# Mutating a minibinder against a bacterial head decoration protein

The target is a bacterial head decoration protein with this sequence: MSINLGITKLTDIEPYNDIFPGLHPTMEVSEIVILSGQNLKRGACLGQINAEANPNNGKYTLWDEDSTDGSEVICGILGCDVDATIADGKGFMYVHGEFLKSGLSAGHEIIPGVYNNGSIVIKEDK

The starting minibinder is: SPGRFHVDVHPRIRKKDDGKEVKSYYVRMRLPGGPDQYFDMNDPDFQRDMLEAMERARRAAEEERRRRQQ

Folding the sequences together gives this model.
Amino acid sequence: MSINLGITKLTDIEPYNDIFPGLHPTMEVSEIVILSGQNLKRGACLGQINAEANPNNGKYTLWDEDSTDGSEVICGILGCDVDATIADGKGFMYVHGEFLKSGLSAGHEIIPGVYNNGSIVIKEDK
Amino acid sequence: SPGRFHVDVHPRIRKKDDGKEVKSYYVRMRLPGGPDQYFDMNDPDFQRDMLEAMERARRAAEEERRRRQQ
Repeated sequence: MSINLGITKLTDIEPYNDIFPGLHPTMEVSEIVILSGQNLKRGACLGQINAEANPNNGKYTLWDEDSTDGSEVICGILGCDVDATIADGKGFMYVHGEFLKSGLSAGHEIIPGVYNNGSIVIKEDK
Repeated sequence: SPGRFHVDVHPRIRKKDDGKEVKSYYVRMRLPGGPDQYFDMNDPDFQRDMLEAMERARRAAEEERRRRQQ
């Protein structure tokens, strides 16, 4: 029974145009597979393995500028916690948007800036 | 087309029973052919509920496409 899918859990939360509205541009989310061996939290910056001979081609891992398998290029921000410690994990990511550095993680120090041809903007906290 | 959905992320400030304020985040996911769905990012079922909603929407879109081809 799917009565509770997204409806019942939202009815106890009162949305309002609050004192400090956090209006964000509309974003897109994409379903993804997180490569095993990682326990990633929401806000992890992700790169996609893009290496023809790699058996993990197409899977996502933590963005790390020192990688050479394609994951050195940021392509999204993890939208939910994914514990893939023992096996690949399903999740979703934001494929574009504006994000605050303090909420993000990567395999290296994150430098605020514009990434991925403008689709991902990382800002300093205010 | 496949597996991509438009969303908005909304911060909200809530008061707890003890009067303290806590910041909550909600995701509104737009679904083609249906009402928007809202998801509480602080819900322990957030990951599951988002993924199930996406899967349901993909199946509905595929079923509609097949009907139009007949």

All structures and binding effects here are model predictions, so experiments might tell a different story.

## Candidate 1: Asp43 to Gln

Each candidate is built on the template, the best design so far, and compared with it. The first changes binder Asp43, a loop residue that forms a salt bridge with target Lys9, to Gln.

This mutation is predicted to reduce affinity. Gln43 finds no lasting partner, and the binder shifts. A neutral amide probably cannot replace the attraction between opposite charges. The starting design remains the template.

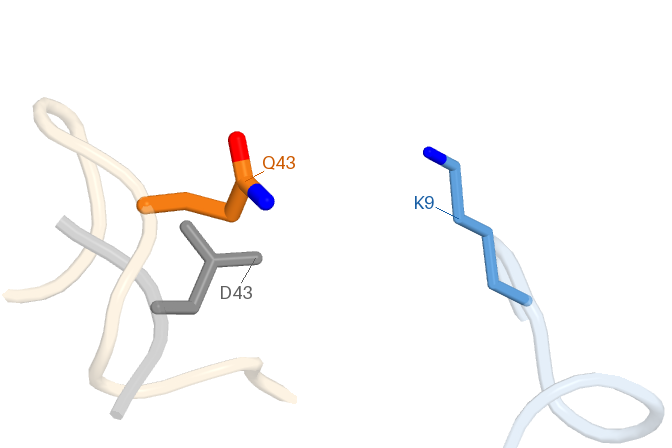
Asp43 to Gln beside target Lys9, with the old side chain in gray, the new one in orange and target residues in blue. The close-ups each come from a single predicted structure, whose polar contacts are dashed; the text counts only contacts that most of the models share.

## Candidate 2: Val9 to Ile

Binder Val9, on the first strand, rests against target Met27 and Tyr94. Here it becomes Ile.

The model estimates that binding hardly changes. In a shifted pose, Ile9 keeps Met27 but trades Tyr94 for target Phe20. One greasy contact seems to be worth about as much as the other, and Val9 stays.

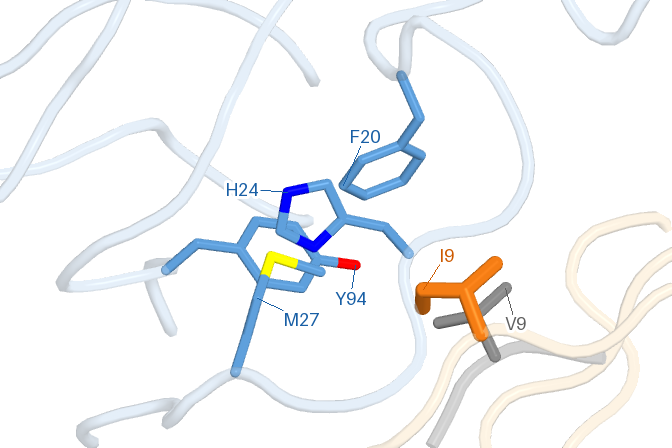
Val9 to Ile near target Phe20, Met27 and Tyr94, with the old binder overlaid on the new pose.

## Candidate 3: Tyr25 to Trp

Binder Tyr25, on the second strand, has no consistent contact with the target. It becomes Trp.

Predicted affinity improves over the template. Trp25 lies against target Asp18, Phe20 and Gly22 and hydrogen bonds to Asp18. As the binder resettles, its first strand gains hydrogen bonds to the target backbone. The larger ring probably reaches a loop that Tyr could not hold. This becomes the template.

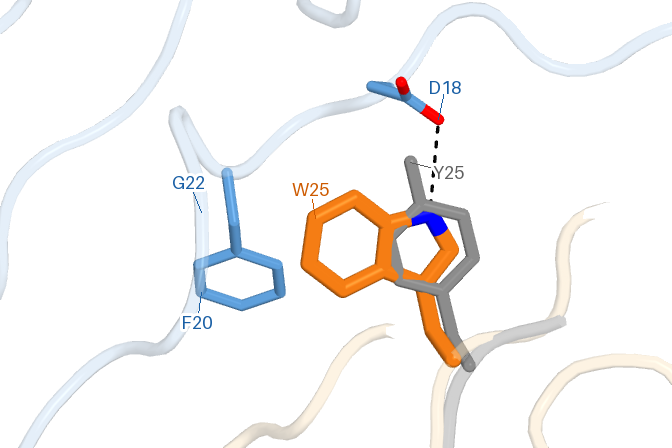
Tyr25 to Trp near target Asp18, Phe20 and Gly22, with the old binder overlaid on the new pose.

## Candidate 4: Gly3 to Asn and Arg12 to Tyr

Binder Gly3, in the opening loop, grazes target Val29, Ser30 and Glu31, while Arg12 on the first strand has no regular partner. They become Asn and Tyr.

Computed binding improves. Asn3 makes the same light contacts, and Tyr12 brushes target Ile3, Ile7 and Leu10. A ring may suit that hydrophobic patch better than a charge does, but the contacts are faint and neither mutation is tested alone. Both enter the template.

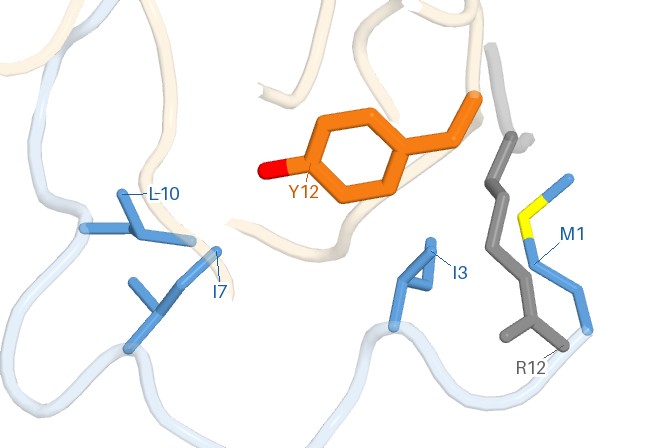
Arg12 to Tyr beside target Met1, Ile3, Ile7 and Leu10.

## Candidate 5: Leu51 to Ile

Leu51, on the binder's helix, sits against target Glu31, Lys90 and Gly91. It becomes Ile.

The modeled complex suggests essentially unchanged binding. Ile51 touches the same residues, and binder Glu55 gains a salt bridge with target Lys90 to no clear benefit. The site appears to accept either of these similarly sized aliphatic side chains. Leu51 stays.

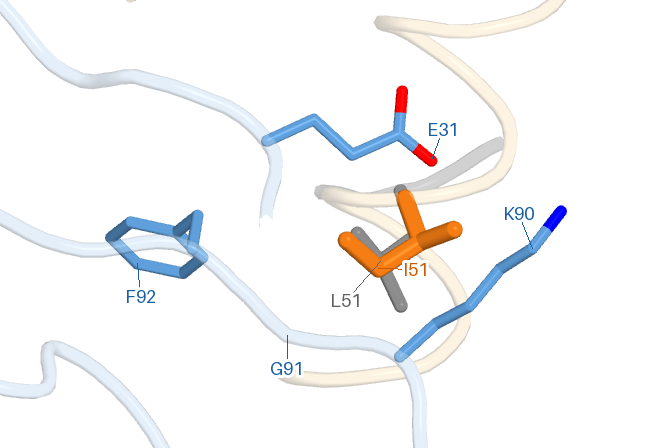
Leu51 to Ile among target Glu31, Lys90, Gly91 and Phe92.

## Candidate 6: Met41 to Glu and Leu51 to Tyr

Binder Met41, in a loop, leans on target Phe20 and Arg42 and hydrogen bonds to that arginine through its backbone. It becomes Glu, while Leu51, against target Glu31, Lys90 and Gly91, becomes Tyr.

With both mutations, predicted binding comes out weaker. Glu41 forms a salt bridge with Arg42 but loses Phe20 and the backbone bond. Tyr51 keeps the old neighbors in a displaced pose. Either the lost hydrophobic contact or the bulkier ring could be responsible, and neither mutation is kept.

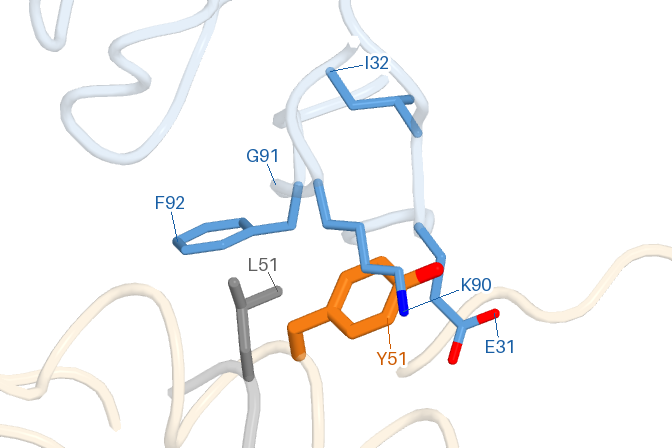
Leu51 to Tyr among target Glu31, Lys90, Gly91 and Phe92.

## Candidate 7: Asn3 to Ser and Phe46 to Val

Binder Asn3, which skims target Val29 through Glu31, becomes Ser. Phe46, nestled against target Cys80 and Phe92 from the helix, becomes Val.

Together these are expected to reduce affinity sharply. Ser3 behaves much like Asn, but Val46 loses its hold on the target and the binder moves. Val is probably too short to replace the ring, though the pairing prevents a firm verdict. The template stands.

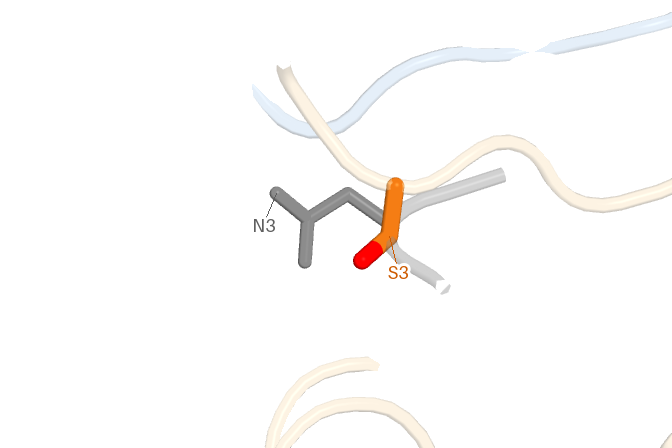
Asn3 to Ser, with no target residue near enough to show.

## Candidate 8: Val7 to Thr, Lys16 to Ser, Asp40 to Glu and Asn42 to Val

Binder Val7 pairs its backbone with target Met27, and its side chain meets Met27, Val29 and Tyr94. It becomes Thr. Binder Asn42, hydrogen bonded to target Arg42, becomes Val. Lys16 and Asp40, both without stable contacts, become Ser and Glu.

The model estimates a large loss of binding. Thr7 keeps the backbone pairing but packs only against Val29, and the other new residues hold nothing. A hydroxyl in a greasy site and the missing bond to Arg42 are both plausible causes. All four mutations are dropped.

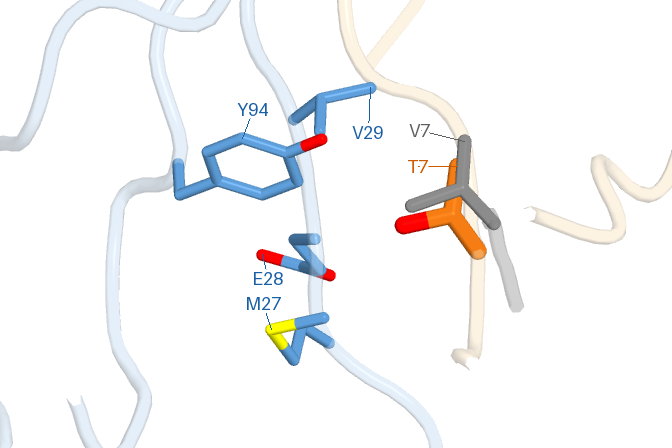
Val7 to Thr beside target Met27, Val29 and Tyr94.

## Candidate 9: Val7 to Leu

This time binder Val7, against target Met27, Val29 and Tyr94, changes alone, to Leu.

Predicted affinity falls far below the template's. Leu7 keeps the backbone pairing but loses Tyr94, and the shifted binder gives up contacts elsewhere, including its Val9 against target Phe20. Hydrophobicity alone seems insufficient: the site probably needs Val's compact shape too. Val7 stays.

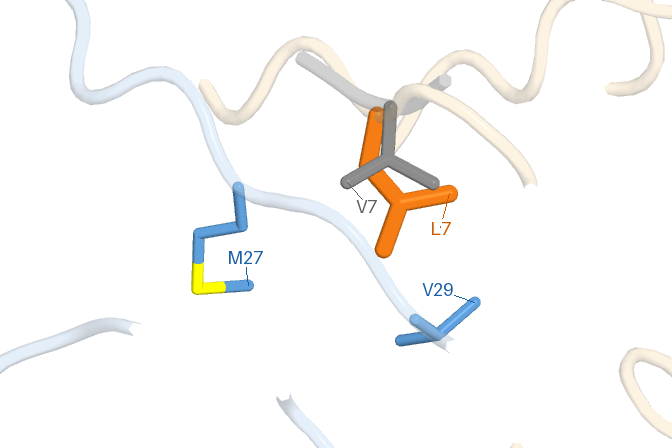
Val7 to Leu near target Met27 and Val29, with the old binder overlaid on the new pose.

## Candidate 10: Asn3 to Asp and Trp25 to Tyr

Binder Asn3, lightly touching target Val29 through Glu31, becomes Asp. Trp25, which in this template lies against target Asn17 and Gly22, returns to Tyr.

Modeled binding deteriorates. Tyr25 again fails to engage the target, consistent with candidate 3. Asp3 keeps its faint contacts, although its charge near Glu31 might add to the cost. The template is unchanged.

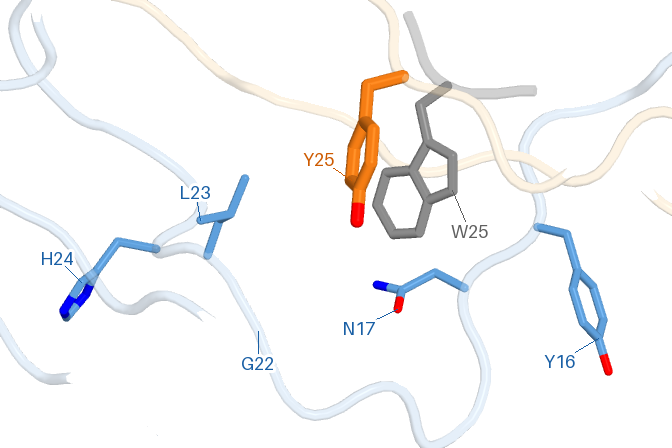
Trp25 to Tyr near target Tyr16, Asn17 and Gly22.

## Candidate 11: Gln47 to His

Gln47, on the binder's helix, touches target Cys80 and hydrogen bonds to the backbone of target Lys90. It becomes His.

The modeled complex suggests looser binding. His47 keeps both interactions and adds a hydrogen bond to the backbone of target Asp81, so the contacts do not explain the loss. Gln47 stays in the template.

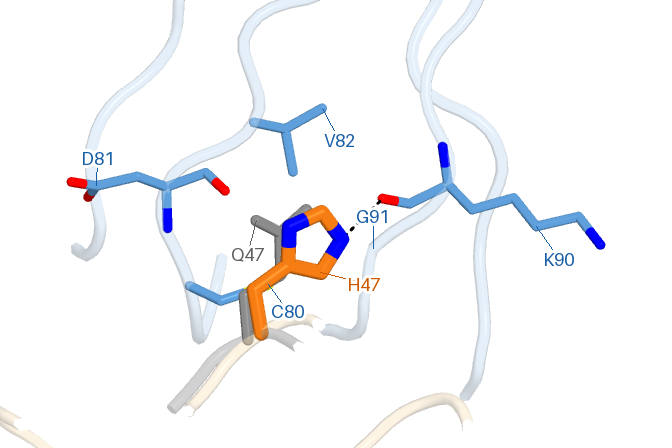
Gln47 to His beside target Cys80, Asp81 and Lys90.

## Candidate 12: Val7 to Ile and Tyr12 to Arg

Binder Val7, against target Met27, Val29 and Tyr94, becomes Ile. Tyr12, at the edge of target Ile3, Ile7 and Leu10, returns to Arg.

With this pair, computed binding comes out much weaker. Ile7 keeps Val's partners, but Arg12 leaves the hydrophobic patch, and the binder moves and loses its hydrogen bonds to target Arg42. Ile's extra carbon may push the strand out of place, or the missing ring may matter. Neither mutation is kept.

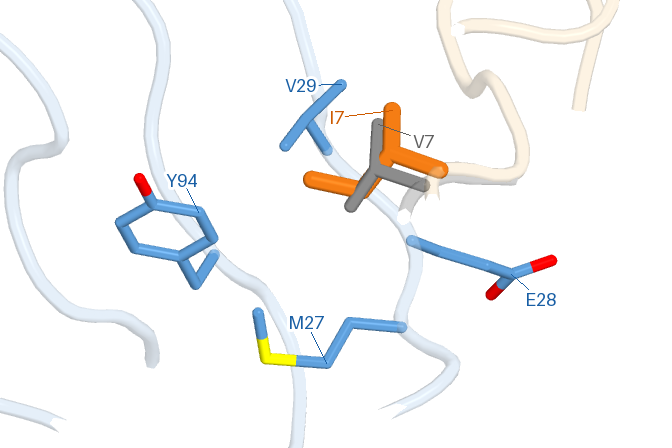
Val7 to Ile beside target Met27, Val29 and Tyr94.

## Candidate 13: Val7 to Ile and Val9 to Ala

Binder Val7, in its site by target Met27, Val29 and Tyr94, again becomes Ile. Val9, touching target Phe20 and Met27, becomes Ala.

These mutations are predicted to cut affinity steeply. Ile7 retains its contacts, while Ala9 makes only a backbone bond with target Pro25, and binder Met41 comes away from the target. Ala is probably too small to fill its place, though Ile7 may share the blame. Both valines stay.

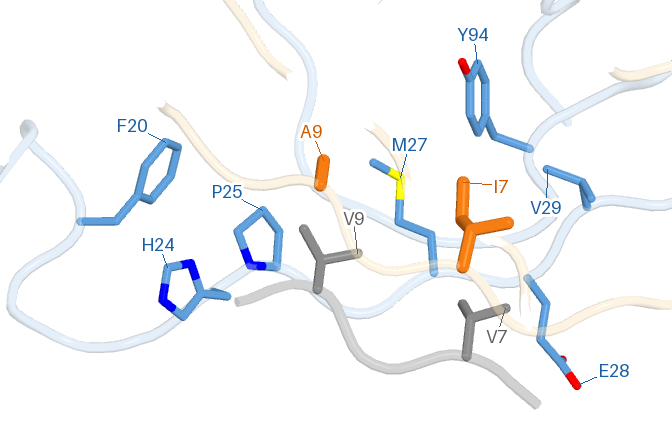
Val7 to Ile and Val9 to Ala near target Phe20, Pro25, Met27 and Tyr94, with Val29 also shown.

## Candidate 14: Trp25 to Gln

Binder Trp25, resting on target Asn17 and Gly22, becomes Gln.

The model estimates greatly diminished binding. Gln25 touches and hydrogen bonds to target Tyr16 instead. Given that Tyr also falls short here, this loop seems to reward Trp's broad surface more than a polar contact. Trp25 stays.

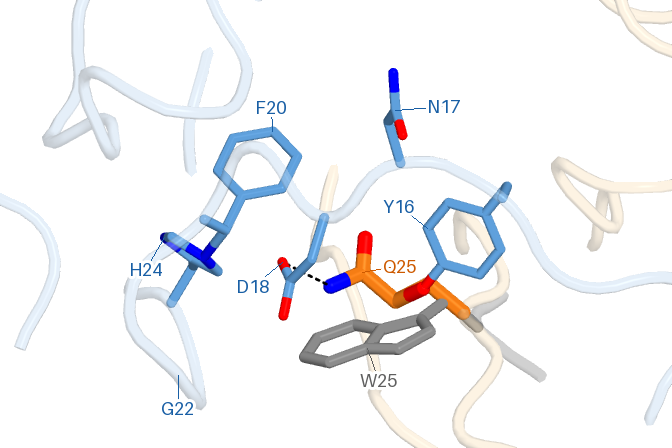
Trp25 to Gln near target Tyr16, Asn17 and Gly22.

## Candidate 15: Tyr12 to Phe and Phe39 to Leu

Binder Tyr12, brushing target Ile3, Ile7 and Leu10, becomes Phe. Phe39, on the third strand with no persistent target contact, becomes Leu.

Predicted affinity stays about level with the template's. Phe12 settles against target Ile7, and Leu39 grazes target Met1 and Ile3. The Tyr hydroxyl appears dispensable, unless the two mutations offset each other. The template stands.

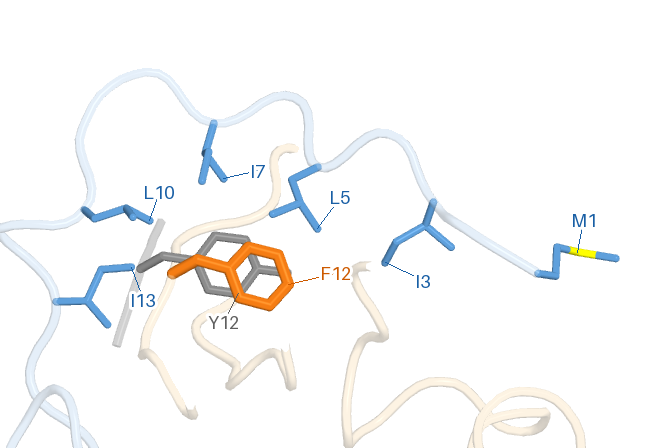
Tyr12 to Phe near target Ile3, Ile7 and Leu10.

## Candidate 16: Lys23 to Pro, Gln37 to Glu, Asn42 to Asp and Gln47 to Arg

Binder Lys23, against target Pro15, becomes Pro, and the unengaged Gln37 becomes Glu. Binder Asn42, hydrogen bonded to target Arg42, becomes Asp. Gln47, which meets target Cys80 and the Lys90 backbone, becomes Arg.

Computed binding improves. Pro23 rests on target Tyr16, Glu37 skims target Ser2, and Arg47 keeps Gln's contacts. Asp42 turns the hydrogen bond with Arg42 into a salt bridge, an appealing explanation, although no single mutation can be credited. All four enter the template.

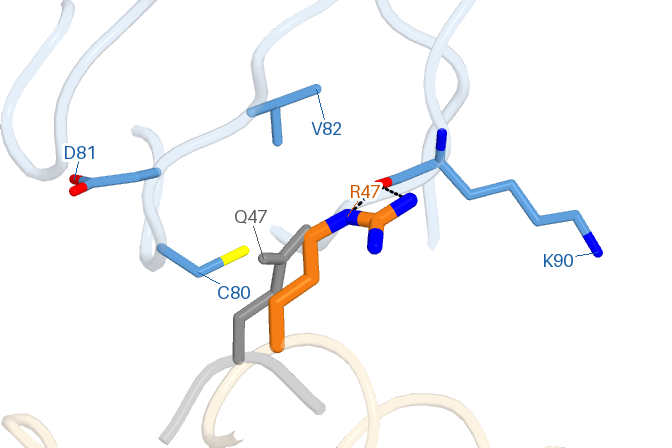
Gln47 to Arg beside target Cys80, Asp81, Val82 and Lys90.

## Candidate 17: Tyr38 to Phe and Phe46 to Asp

Binder Tyr38, on the third strand, pairs its backbone with target Ile3. It becomes Phe, while Phe46, against target Cys80 and Phe92, becomes Asp.

The modeled complex suggests much looser binding. The binder shifts, and neither new residue holds the target. A small charged group is probably a poor substitute on this hydrophobic patch, echoing Val46, though Phe38 may contribute. Both are dropped.

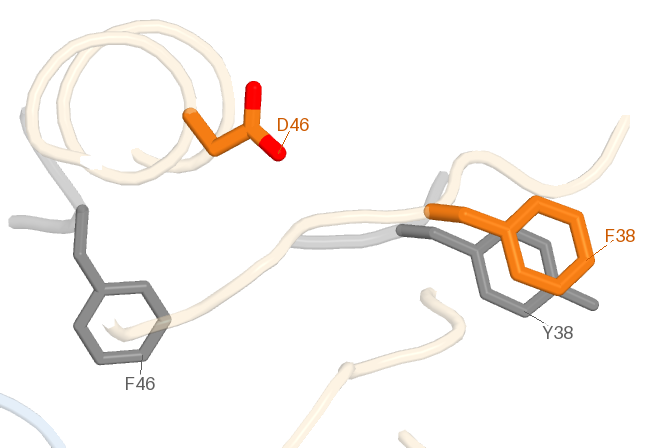
Phe46 to Asp and Tyr38 to Phe, with the old binder overlaid on the new pose and no target residue near enough to show.

## Candidate 18: Asp42 to Gln and Leu51 to His

Binder Asp42, salt bridged to target Arg42, becomes Gln. Leu51, against target Glu31, Lys90 and Gly91, becomes His.

With these mutations, predicted binding comes out far weaker. The model cannot place the binder reliably, so no new contacts can be read. Removing the charge and putting a polar ring in an aliphatic position could each do harm. The template stands.

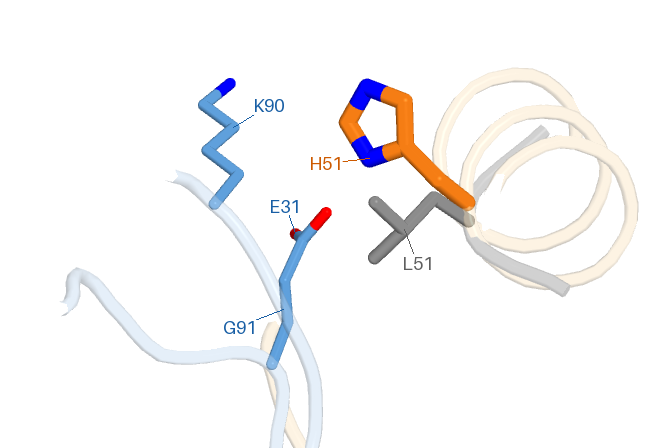
Leu51 to His near target Glu31, Lys90 and Gly91.

## Candidate 19: Arg4 to Met and Ser24 to Phe

Binder Arg4, on the first strand, forms a salt bridge with target Glu28 and lies against target Ser30 and Val95. It becomes Met, while Ser24, just touching target Tyr16, becomes Phe.

The pair is expected to reduce affinity. Met4 touches the same residues but cannot form the salt bridge, and Phe24 finds no partner. The lost charge is the likelier cause, though it is not isolated. Neither mutation is kept.

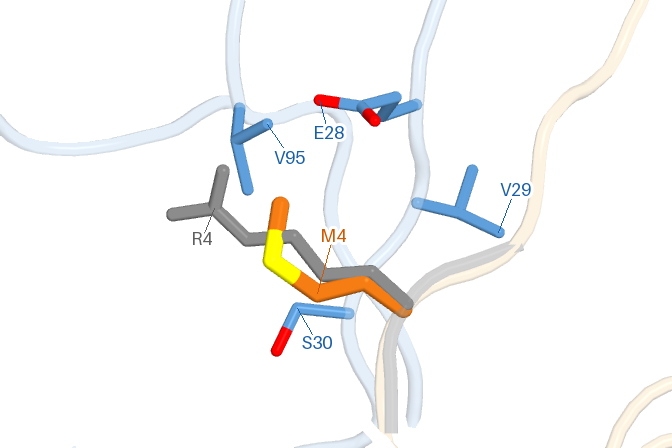
Arg4 to Met beside target Glu28, Ser30 and Val95.

## The final design

The best design is candidate 16: SPNRFHVDVHPYIRKKDDGKEVPSWYVRMRLPGGPDEYFDMDDPDFRRDMLEAMERARRAAEEERRRRQQ

It carries Gly3 to Asn, Arg12 to Tyr, Lys23 to Pro, Tyr25 to Trp, Gln37 to Glu, Asn42 to Asp and Gln47 to Arg. It is predicted to bind far better than the starting design, with a confidently modeled interface.

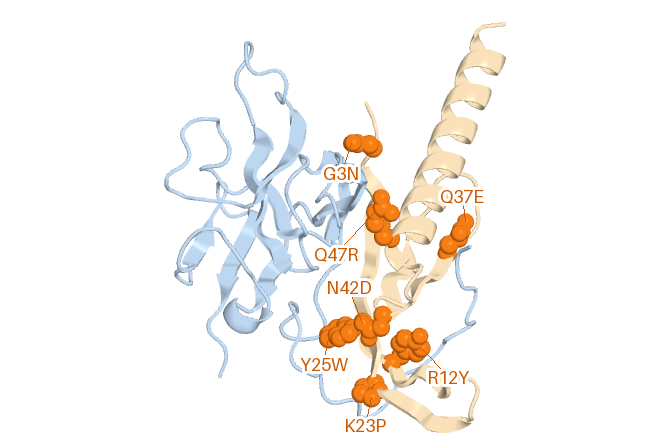
The final complex, with the target in pale blue, the binder in pale orange and side chains that differ from the start as orange spheres.

## What this target wants from a binder

The predictions favor a binder strand that pairs its backbone with target Met27, Val29 and Glu31, through binder positions 7, 5 and 3. Position 7 prefers Val: Leu alone is very costly, and every candidate with Thr or Ile there also fares badly. Position 9 accepts Val or Ile against target Phe20 and Met27, while Ala looks too small.

Around that strand, the predictions favor Trp at binder position 25, against the target loop holding Tyr16, Asp18 and Phe20. With less direct evidence, they favor Tyr or Phe at 12 beside target Ile7, and Met at 41 beside target Phe20 and Arg42. On the helix, they favor Phe46 against target Cys80 and Phe92, and Leu or Ile at 51. Position 47 does well with Gln or Arg reaching the target Lys90 backbone, and less well with His.

Charge pairing also appears useful: binder Arg4 with target Glu28, binder Asp42 with target Arg42 and, in the starting design, binder Asp43 with target Lys9. The predictions argue against neutralizing those charges, shrinking the rings at 25 and 46, or putting Tyr or His at 51. They also discourage trading a hydrophobic contact for a new hydrogen bond or salt bridge, a trade that accompanies weaker modeled binding at positions 9, 25 and 41.